User: The target is a thioredoxin-like protein from Bacteroidota, possibly just one domain of it: MKLKLITLFFIASIFTTHVKAQETALRVLQDAITQAKVENKNIFIKYSASWCGWCRVMDKKIKSRSCKDLFDSNYVMVTLVAKESPKNKNLENPGAFELLKIHNGEKSGLPFWAILNNSGEMIKNSLNKNGRNLGCPGTKDEVLEFINILRTTSSLSEKNLKIIAEKFL
The starting design is a 77-residue minibinder: QERRRQESEEEEQRKQQRRRFQQMIEQIEKMAKQKAGSGNSHLIKMFLQVAKYMANDGENPKSVQRLLQLLIQLLAQ

Modelled complex:
Amino acid sequence: MKLKLITLFFIASIFTTHVKAQETALRVLQDAITQAKVENKNIFIKYSASWCGWCRVMDKKIKSRSCKDLFDSNYVMVTLVAKESPKNKNLENPGAFELLKIHNGEKSGLPFWAILNNSGEMIKNSLNKNGRNLGCPGTKDEVLEFINILRTTSSLSEKNLKIIAEKFL
Amino acid sequence: QERRRQESEEEEQRKQQRRRFQQMIEQIEKMAKQKAGSGNSHLIKMFLQVAKYMANDGENPKSVQRLLQLLIQLLAQ
Repeated sequence: MKLKLITLFFIASIFTTHVKAQETALRVLQDAITQAKVENKNIFIKYSASWCGWCRVMDKKIKSRSCKDLFDSNYVMVTLVAKESPKNKNLENPGAFELLKIHNGEKSGLPFWAILNNSGEMIKNSLNKNGRNLGCPGTKDEVLEFINILRTTSSLSEKNLKIIAEKFL
Repeated sequence: QERRRQESEEEEQRKQQRRRFQQMIEQIEKMAKQKAGSGNSHLIKMFLQVAKYMANDGENPKSVQRLLQLLIQLLAQ
């Protein structure tokens, strides 16, 4: 009885405290690379912020019943928080904005995303050939480009790519 | 007048902190070159550049220190 109460108290304390600042982008990516090597997958990084409505729309589509398993089975999915307002700076993963610069997303809106191999090298990002950010793909042309990126960076079948395309349209 | 003096002292402290972080980054770069071919080489190179950006910005010294400590830990593996 007392041991169970003590265990419950520790669990509640962990969940109710200001436990720590956000994990660093380095730690997040280190863990993602380790998982990606074990599972032989690429990494899908999405840069987000609390003010970003289209980031929430993209999350909803990716995590939908039809798409969640398709993404989780083909990528290690990662979200990094960057570009918060000064009053919300504590929401950012330290180093995420600087990593966004390295991924060529500094001047782009959100969501911005990139696909890394399991060594951490960027192989694609959300910029099209004209330098415009696909963001949360929604137009026919944006979705077709998104699907082409997924086709070349995963083992998704054409049937499953069509399911994803239909969800984002 | 006194505000100007305090502001000058704070700016000098920020400059000294940036120099100290850049010196640590240079030492980590040398260590990384000596361990070239490790499985973490791309990750370390990428986050050395992150550390340079953060140190130059000067706004998050505790975060720069955490990043540098993690980089040293990665090099020890």
Where does it sit?

Model: Its second and third helices lie against the target's L26, L29, I33, L99 and I102, a hydrophobic patch bordered by T24, Q30, G95, E98 and K101. Every structure and binding outcome here is computed, not measured. Each mutant is compared with the parent, meaning the best design so far.

User: Take M46→Q with V50→R. The binder's M46 touches target L29, L99 and I102, and its V50 touches G95, E98 and L99. How does the mutant compare?

Model: It is predicted to bind far worse, with no reliable placement on the target. Both changes put polar groups against a greasy surface, where shedding water is probably costly. Their effects can't be separated.

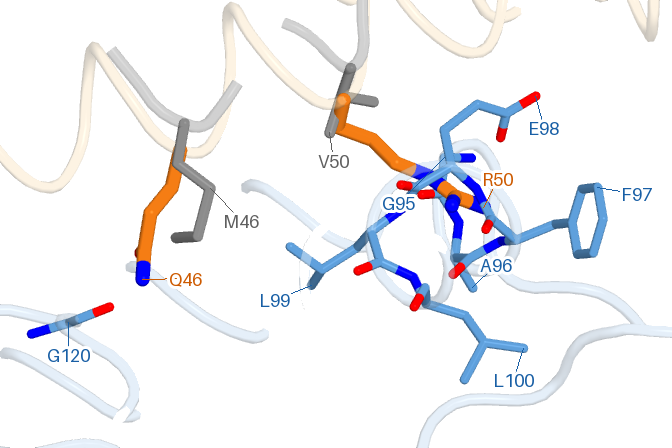
V50→R and M46→Q overlaid on the parent's pose near target G95, E98 and L99, with old side chains gray, new ones orange and target residues blue. Only one of the repeated predictions is pictured each time, with dashes for its possible hydrogen bonds; the text goes by what most predictions agree on, which may be fewer bonds.

User: Y53 lies against target E98, K101 and I102, and L71 against target L26. Is binding preserved with Y53→W and L71→Y?

Model: No, predicted binding falls sharply. W53 keeps the same neighbours, but Y71 finds no stable partner, and binder L43 leaves target L26, L29 and Q30. The bulkier rings may disturb how the helices sit.

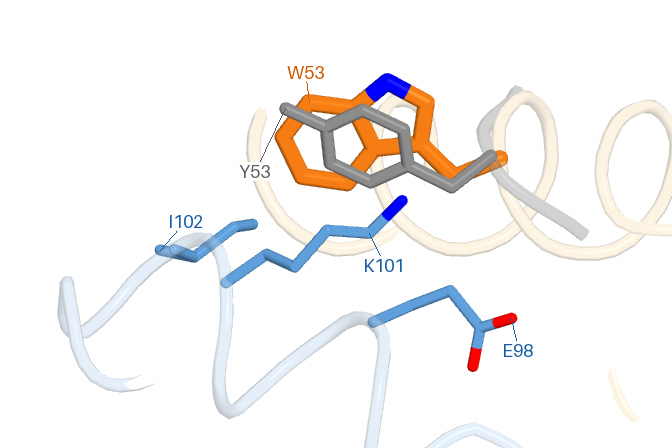
Y53→W beside target E98, K101 and I102.

User: F47 rests on target A25, L26, L29 and L99. Does F47→L strengthen, weaken or preserve binding?

Model: It weakens it greatly, by this estimate, leaving no dependable pose. Leucine is hydrophobic but smaller, and this parent seems to need the ring's reach across the patch.

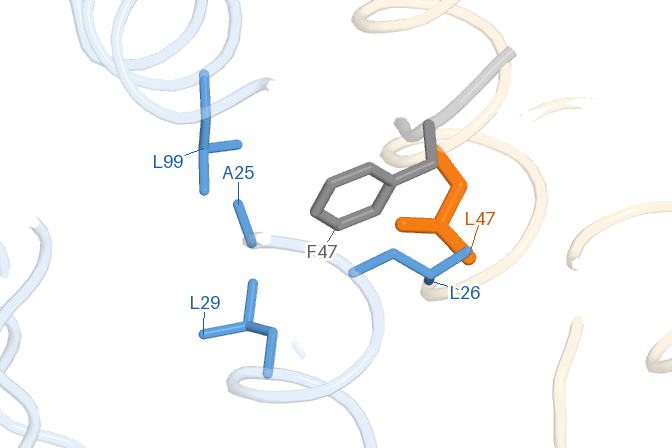
F47→L overlaid on the parent's pose, with target A25, L26, L29 and L99.

User: Does F47→L together with S38→H, H42→F and Y53→L make the binder stick better? S38 has no lasting contact, H42 touches target E121, and F47 and Y53 sit as before.

Model: No, modelled binding is far worse, and the docking is uncertain. F47→L does that alone in this parent, so we learn little about the other changes.

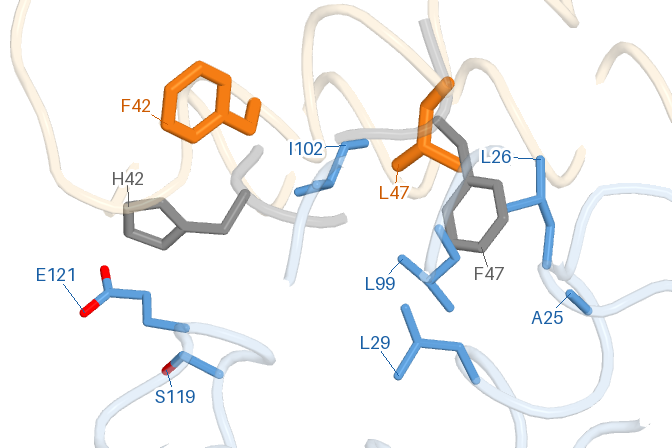
F47→L and H42→F, with target L26, L29, L99 and E121.

User: L70 touches target T24 and L26, and L74 touches target L26 and Q30. True or false: L70→V with L74→N strengthens binding.

Model: False; predicted binding is essentially unchanged, so neither is kept. V70 touches only L26, and N74 hydrogen-bonds to Q30, while binder L43 loses L26, L29 and Q30. The new bond may offset the lost packing.

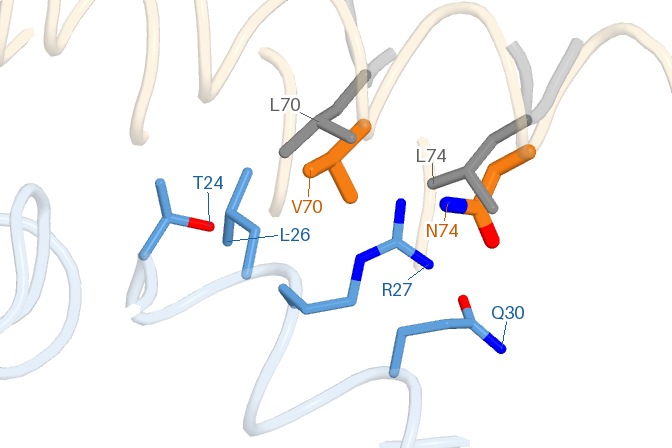
L70→V and L74→N near target T24, L26, R27 and Q30.

User: How does F47→L compare when paired with Q73→E? F47 covers the hydrophobic patch, while Q73 has no regular target partner.

Model: It is expected to bind far worse than the parent, with no trustworthy pose. The added glutamate apparently cannot make up for the missing ring.

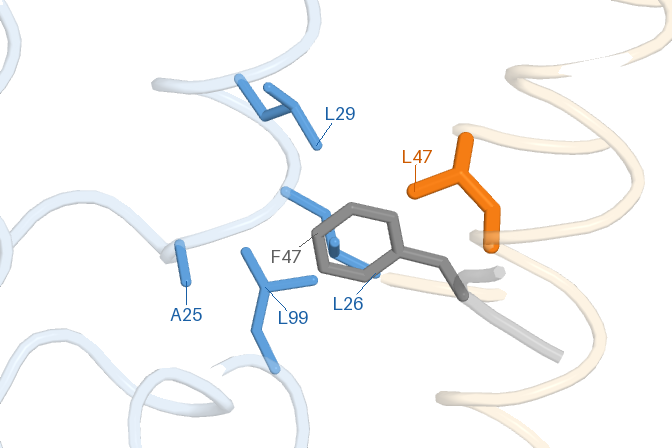
F47→L among target A25, L26, L29 and L99.

User: Is binding preserved with M46→Q, Q49→F, E59→K and L74→Y? M46 meets target L29, L99 and I102, Q49 meets I102, E59 grazes K89, and L74 meets L26 and Q30.

Model: No, it is much reduced in the prediction, which settles on no clear arrangement. A polar residue at 46 is again a suspect, and K59 could repel target K89, but no change is isolated.

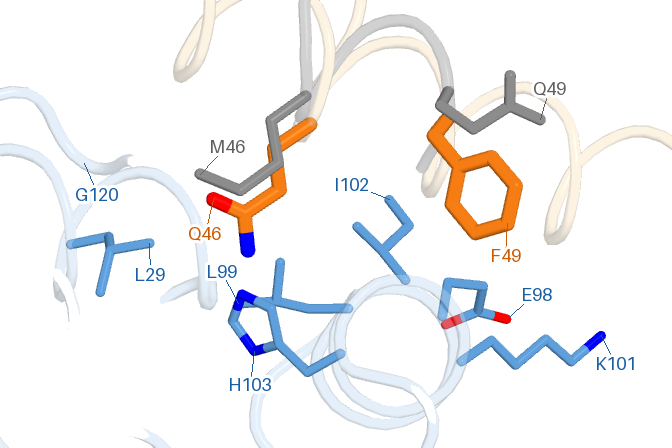
M46→Q and Q49→F overlaid on the parent's pose near target L29, L99 and I102.

User: What is your estimate for V50→I alone? The valine sits against target G95, E98 and L99.

Model: Binding weakens, by this estimate. I50 reaches I102 but leaves G95, and the binder's F47, Q49 and Y53 lose target L99, I102 and K101, respectively. Glycine lets a helix approach closely, so even an extra methylene may push it off.

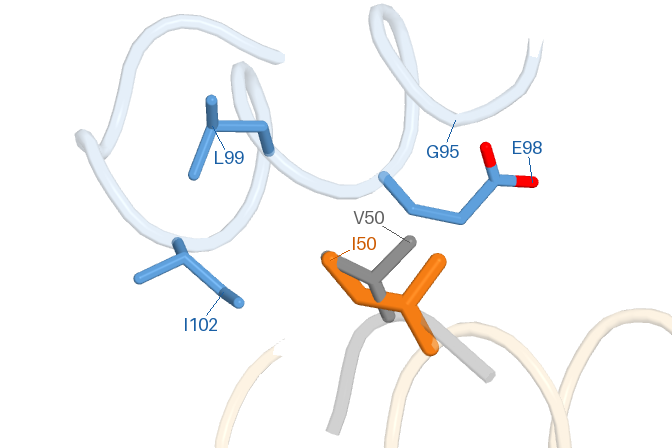
V50→I with target G95, E98, L99 and I102.

User: Does V50→I combined with L43→Y, M46→V and F47→W stick better? L43 touches target L26, L29, Q30 and I33, while M46, F47 and V50 all surround target L99.

Model: No, predicted binding is worse. Y43 hydrogen-bonds to Q30 but leaves L26 and L29, V46 only brushes L99 and I102, and W47 adds G95. V50→I is unfavourable alone, and the shorter V46 may add to the cost.

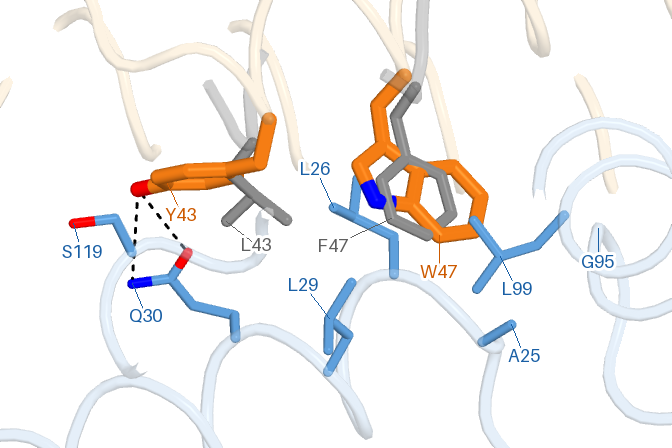
F47→W and L43→Y near target L26, L29, Q30 and L99.

User: True or false: L74→S, replacing the leucine against target L26 and Q30, strengthens binding.

Model: False; computed binding gets weaker. S74 scarcely reaches Q30, and binder L70 loses target T24. Serine seems too short either to pack like leucine or to hydrogen-bond as asparagine does here.

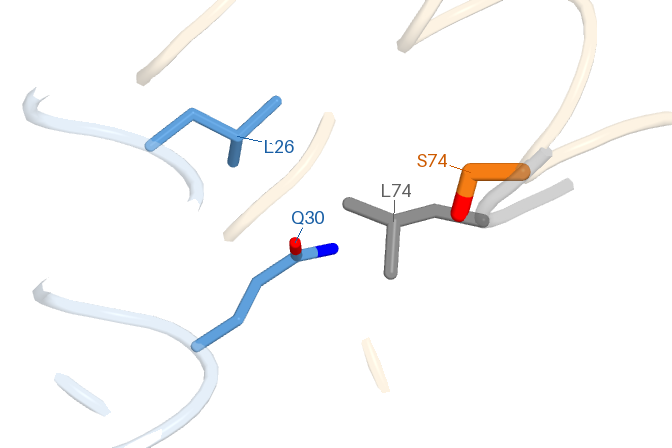
L74→S beside target L26 and Q30.

User: How does L43→E with Q77→Y compare? L43 lies on target L26, L29, Q30 and I33, and Q77 just skims Q30.

Model: It is predicted to bind far worse, without a credible pose. A carboxylate among hydrophobic side chains is the likelier cause, though Q77→Y isn't tested separately.

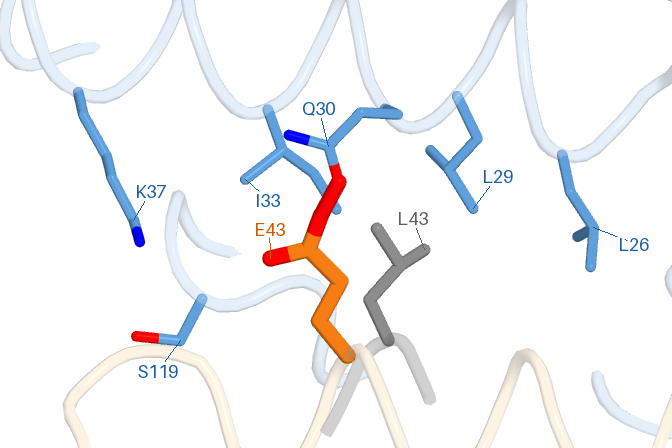
L43→E near target L26, L29, Q30 and I33.

User: L67 touches only target L26. Is binding preserved with L67→F?

Model: Preserved and improved, in the prediction, so this becomes the parent. F67 covers both T24 and L26, and the broader ring probably fills spare room. The interface also shifts: binder D57 and E59 now touch target E98, while L43 keeps only I33.

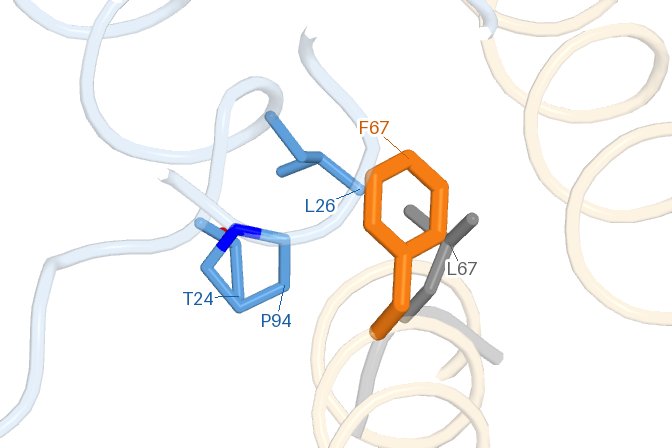
L67→F with target T24, L26 and P94.

User: In this parent, L74 touches only target Q30, and L75 has no consistent contact. Does L74→M with L75→I strengthen, weaken or preserve binding?

Model: It strengthens it, by this estimate, and both changes carry forward. M74 only grazes Q30 and I75 stays off the target, so the contacts don't explain the gain.

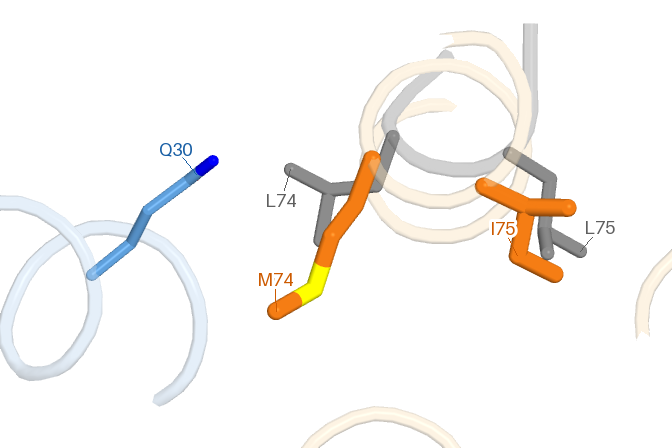
L74→M and L75→I near target Q30, with the old binder overlaid on the new pose.

User: Do L43→Y, F67→N, Q69→L and Q73→E make it stick better? L43 now touches target I33, F67 covers T24 and L26, and neither glutamine has a steady partner.

Model: No, predicted binding is far worse, even though Y43 hydrogen-bonds to target Q30 and E73 forms a salt bridge with R27. N67 keeps the ring's neighbours, but a small amide probably covers L26 poorly. Binder M46 and V50 also lose L99 and G95, respectively. Any of the changes could contribute.

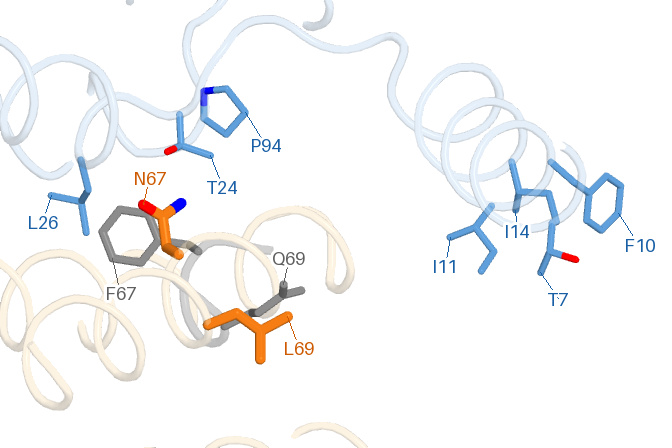
F67→N and Q69→L, with target T24, L26 and P94 among the residues drawn.

User: D57 forms a salt bridge with target K101 while lying against the like-charged E98. True or false: D57→Y strengthens binding.

Model: False; modelled binding gets weaker. Y57 lies on F97, E98 and K101 and hydrogen-bonds to K101. The salt bridge is apparently worth more than the added packing and the relief from repulsion.

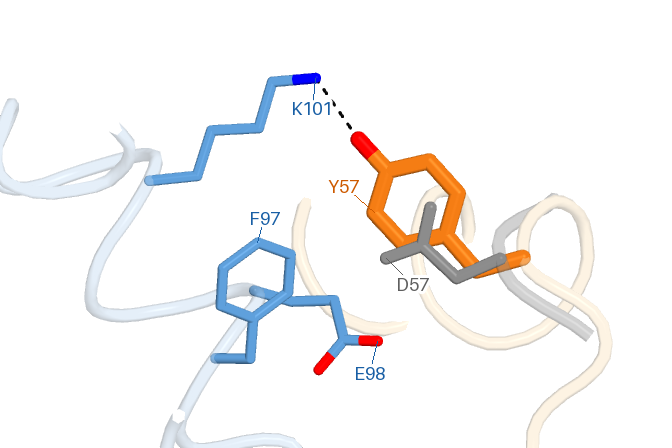
D57→Y beside target F97, E98 and K101.

User: R4 and R19, in the binder's first helix, have no lasting target contact. How does R4→Y with R19→K compare?

Model: It is predicted to bind comparably, and the parent stays. The new side chains don't engage the target either, which probably explains it.

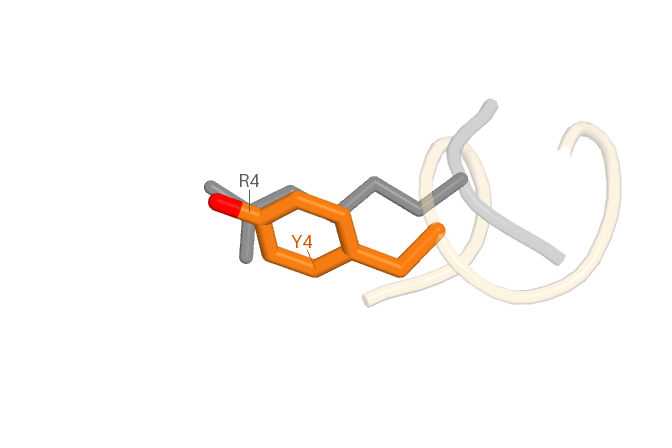
R4→Y, with no target residue near enough to draw.

User: F47 now touches just target L26 and L29, and Y53 touches target E98, K101 and I102. Is binding preserved with F47→L and Y53→L?

Model: Yes, essentially preserved in the prediction, though the pair isn't adopted. L47 keeps L26, and L53 keeps E98 and I102. Both changes appear in an earlier mutant that lost its pose. Perhaps F67, also on L26, now makes the ring at 47 dispensable, although other positions differ too.

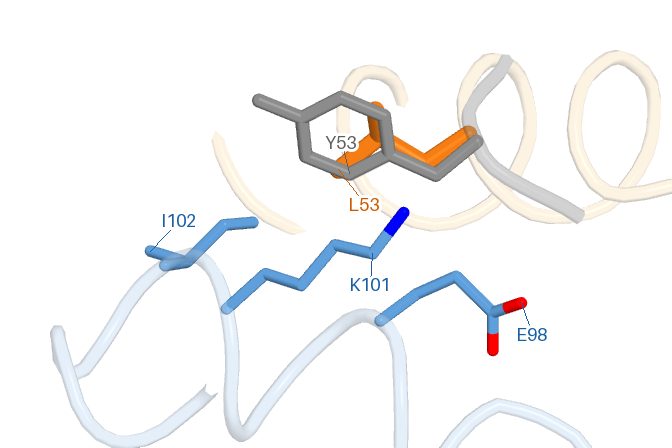
Y53→L with target E98, K101 and I102.

User: What is your estimate for F47→L and Y53→L, from those same contacts, plus L70→E and L71→I? L70 touches target T24 and L26, and L71 touches L26.

Model: Binding strengthens, by this estimate, and all four are kept. E70 hydrogen-bonds to T24 while still lying on T24 and L26. I71 stays on L26, and binder M74 now reaches it too. Since the first pair is neutral by itself, the gain seems to come from adding L70→E and L71→I. Glutamate plausibly suits this rim, offering its stem to leucine and its carboxylate to threonine.

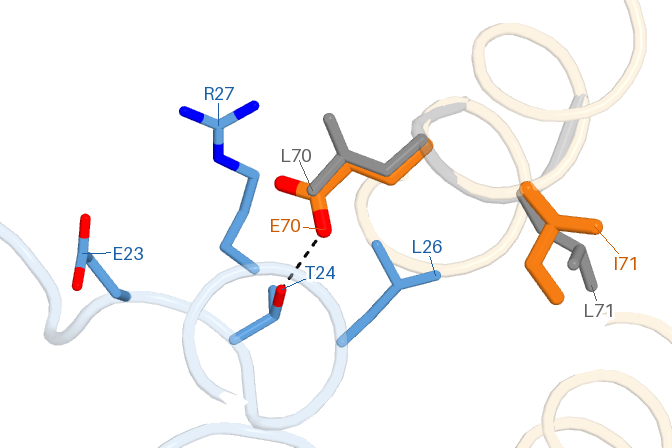
L70→E and L71→I near target E23, T24, L26 and R27.

User: Which design comes out best overall?

Model: That mutant, which carries F47→L, Y53→L, L67→F, L70→E, L71→I, L74→M and L75→I. It has a confidently modelled interface and is predicted to bind far better than the start: QERRRQESEEEEQRKQQRRRFQQMIEQIEKMAKQKAGSGNSHLIKMLLQVAKLMANDGENPKSVQRFLQEIIQMIAQ

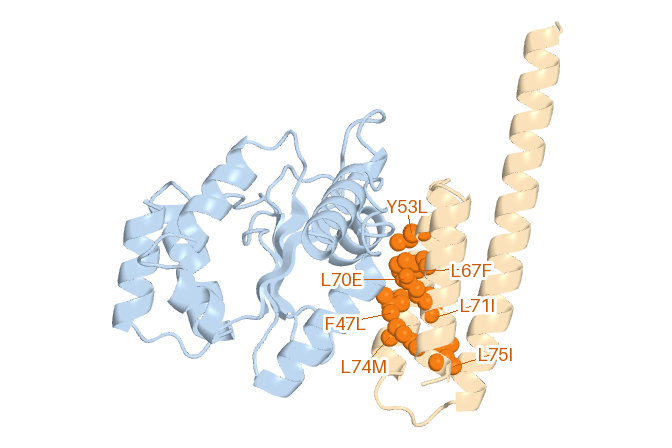
The whole final complex, with the target pale blue, the binder pale orange and side chains that differ from the start as orange spheres.

User: So what does this target want from a binder?

Model: The predictions favor hydrophobic cover for two neighbouring areas. Target L26 is surrounded by binder positions 47, 67, 70, 71 and 74, with phenylalanine preferred to leucine at 67. Target G95, L99 and I102 take the second helix, with methionine at 46, a compact valine at 50 and tyrosine or leucine at 53. Binder L43 covers target I33.

At the rim, they favor polar partners: aspartate at 57 for target K101 and, less certainly, glutamate at 70 for target T24. The final model also pairs binder E59 with target K89.

They argue against extra bulk at 50, serine at 74 and tyrosine at 57. Charged or amide side chains at 43, 46, 50 and 67 also look risky, though they appear only in combined mutants. Avoid shrinking F47 without other support, since leucine there is tolerated only in the background carrying F67, M74 and I75.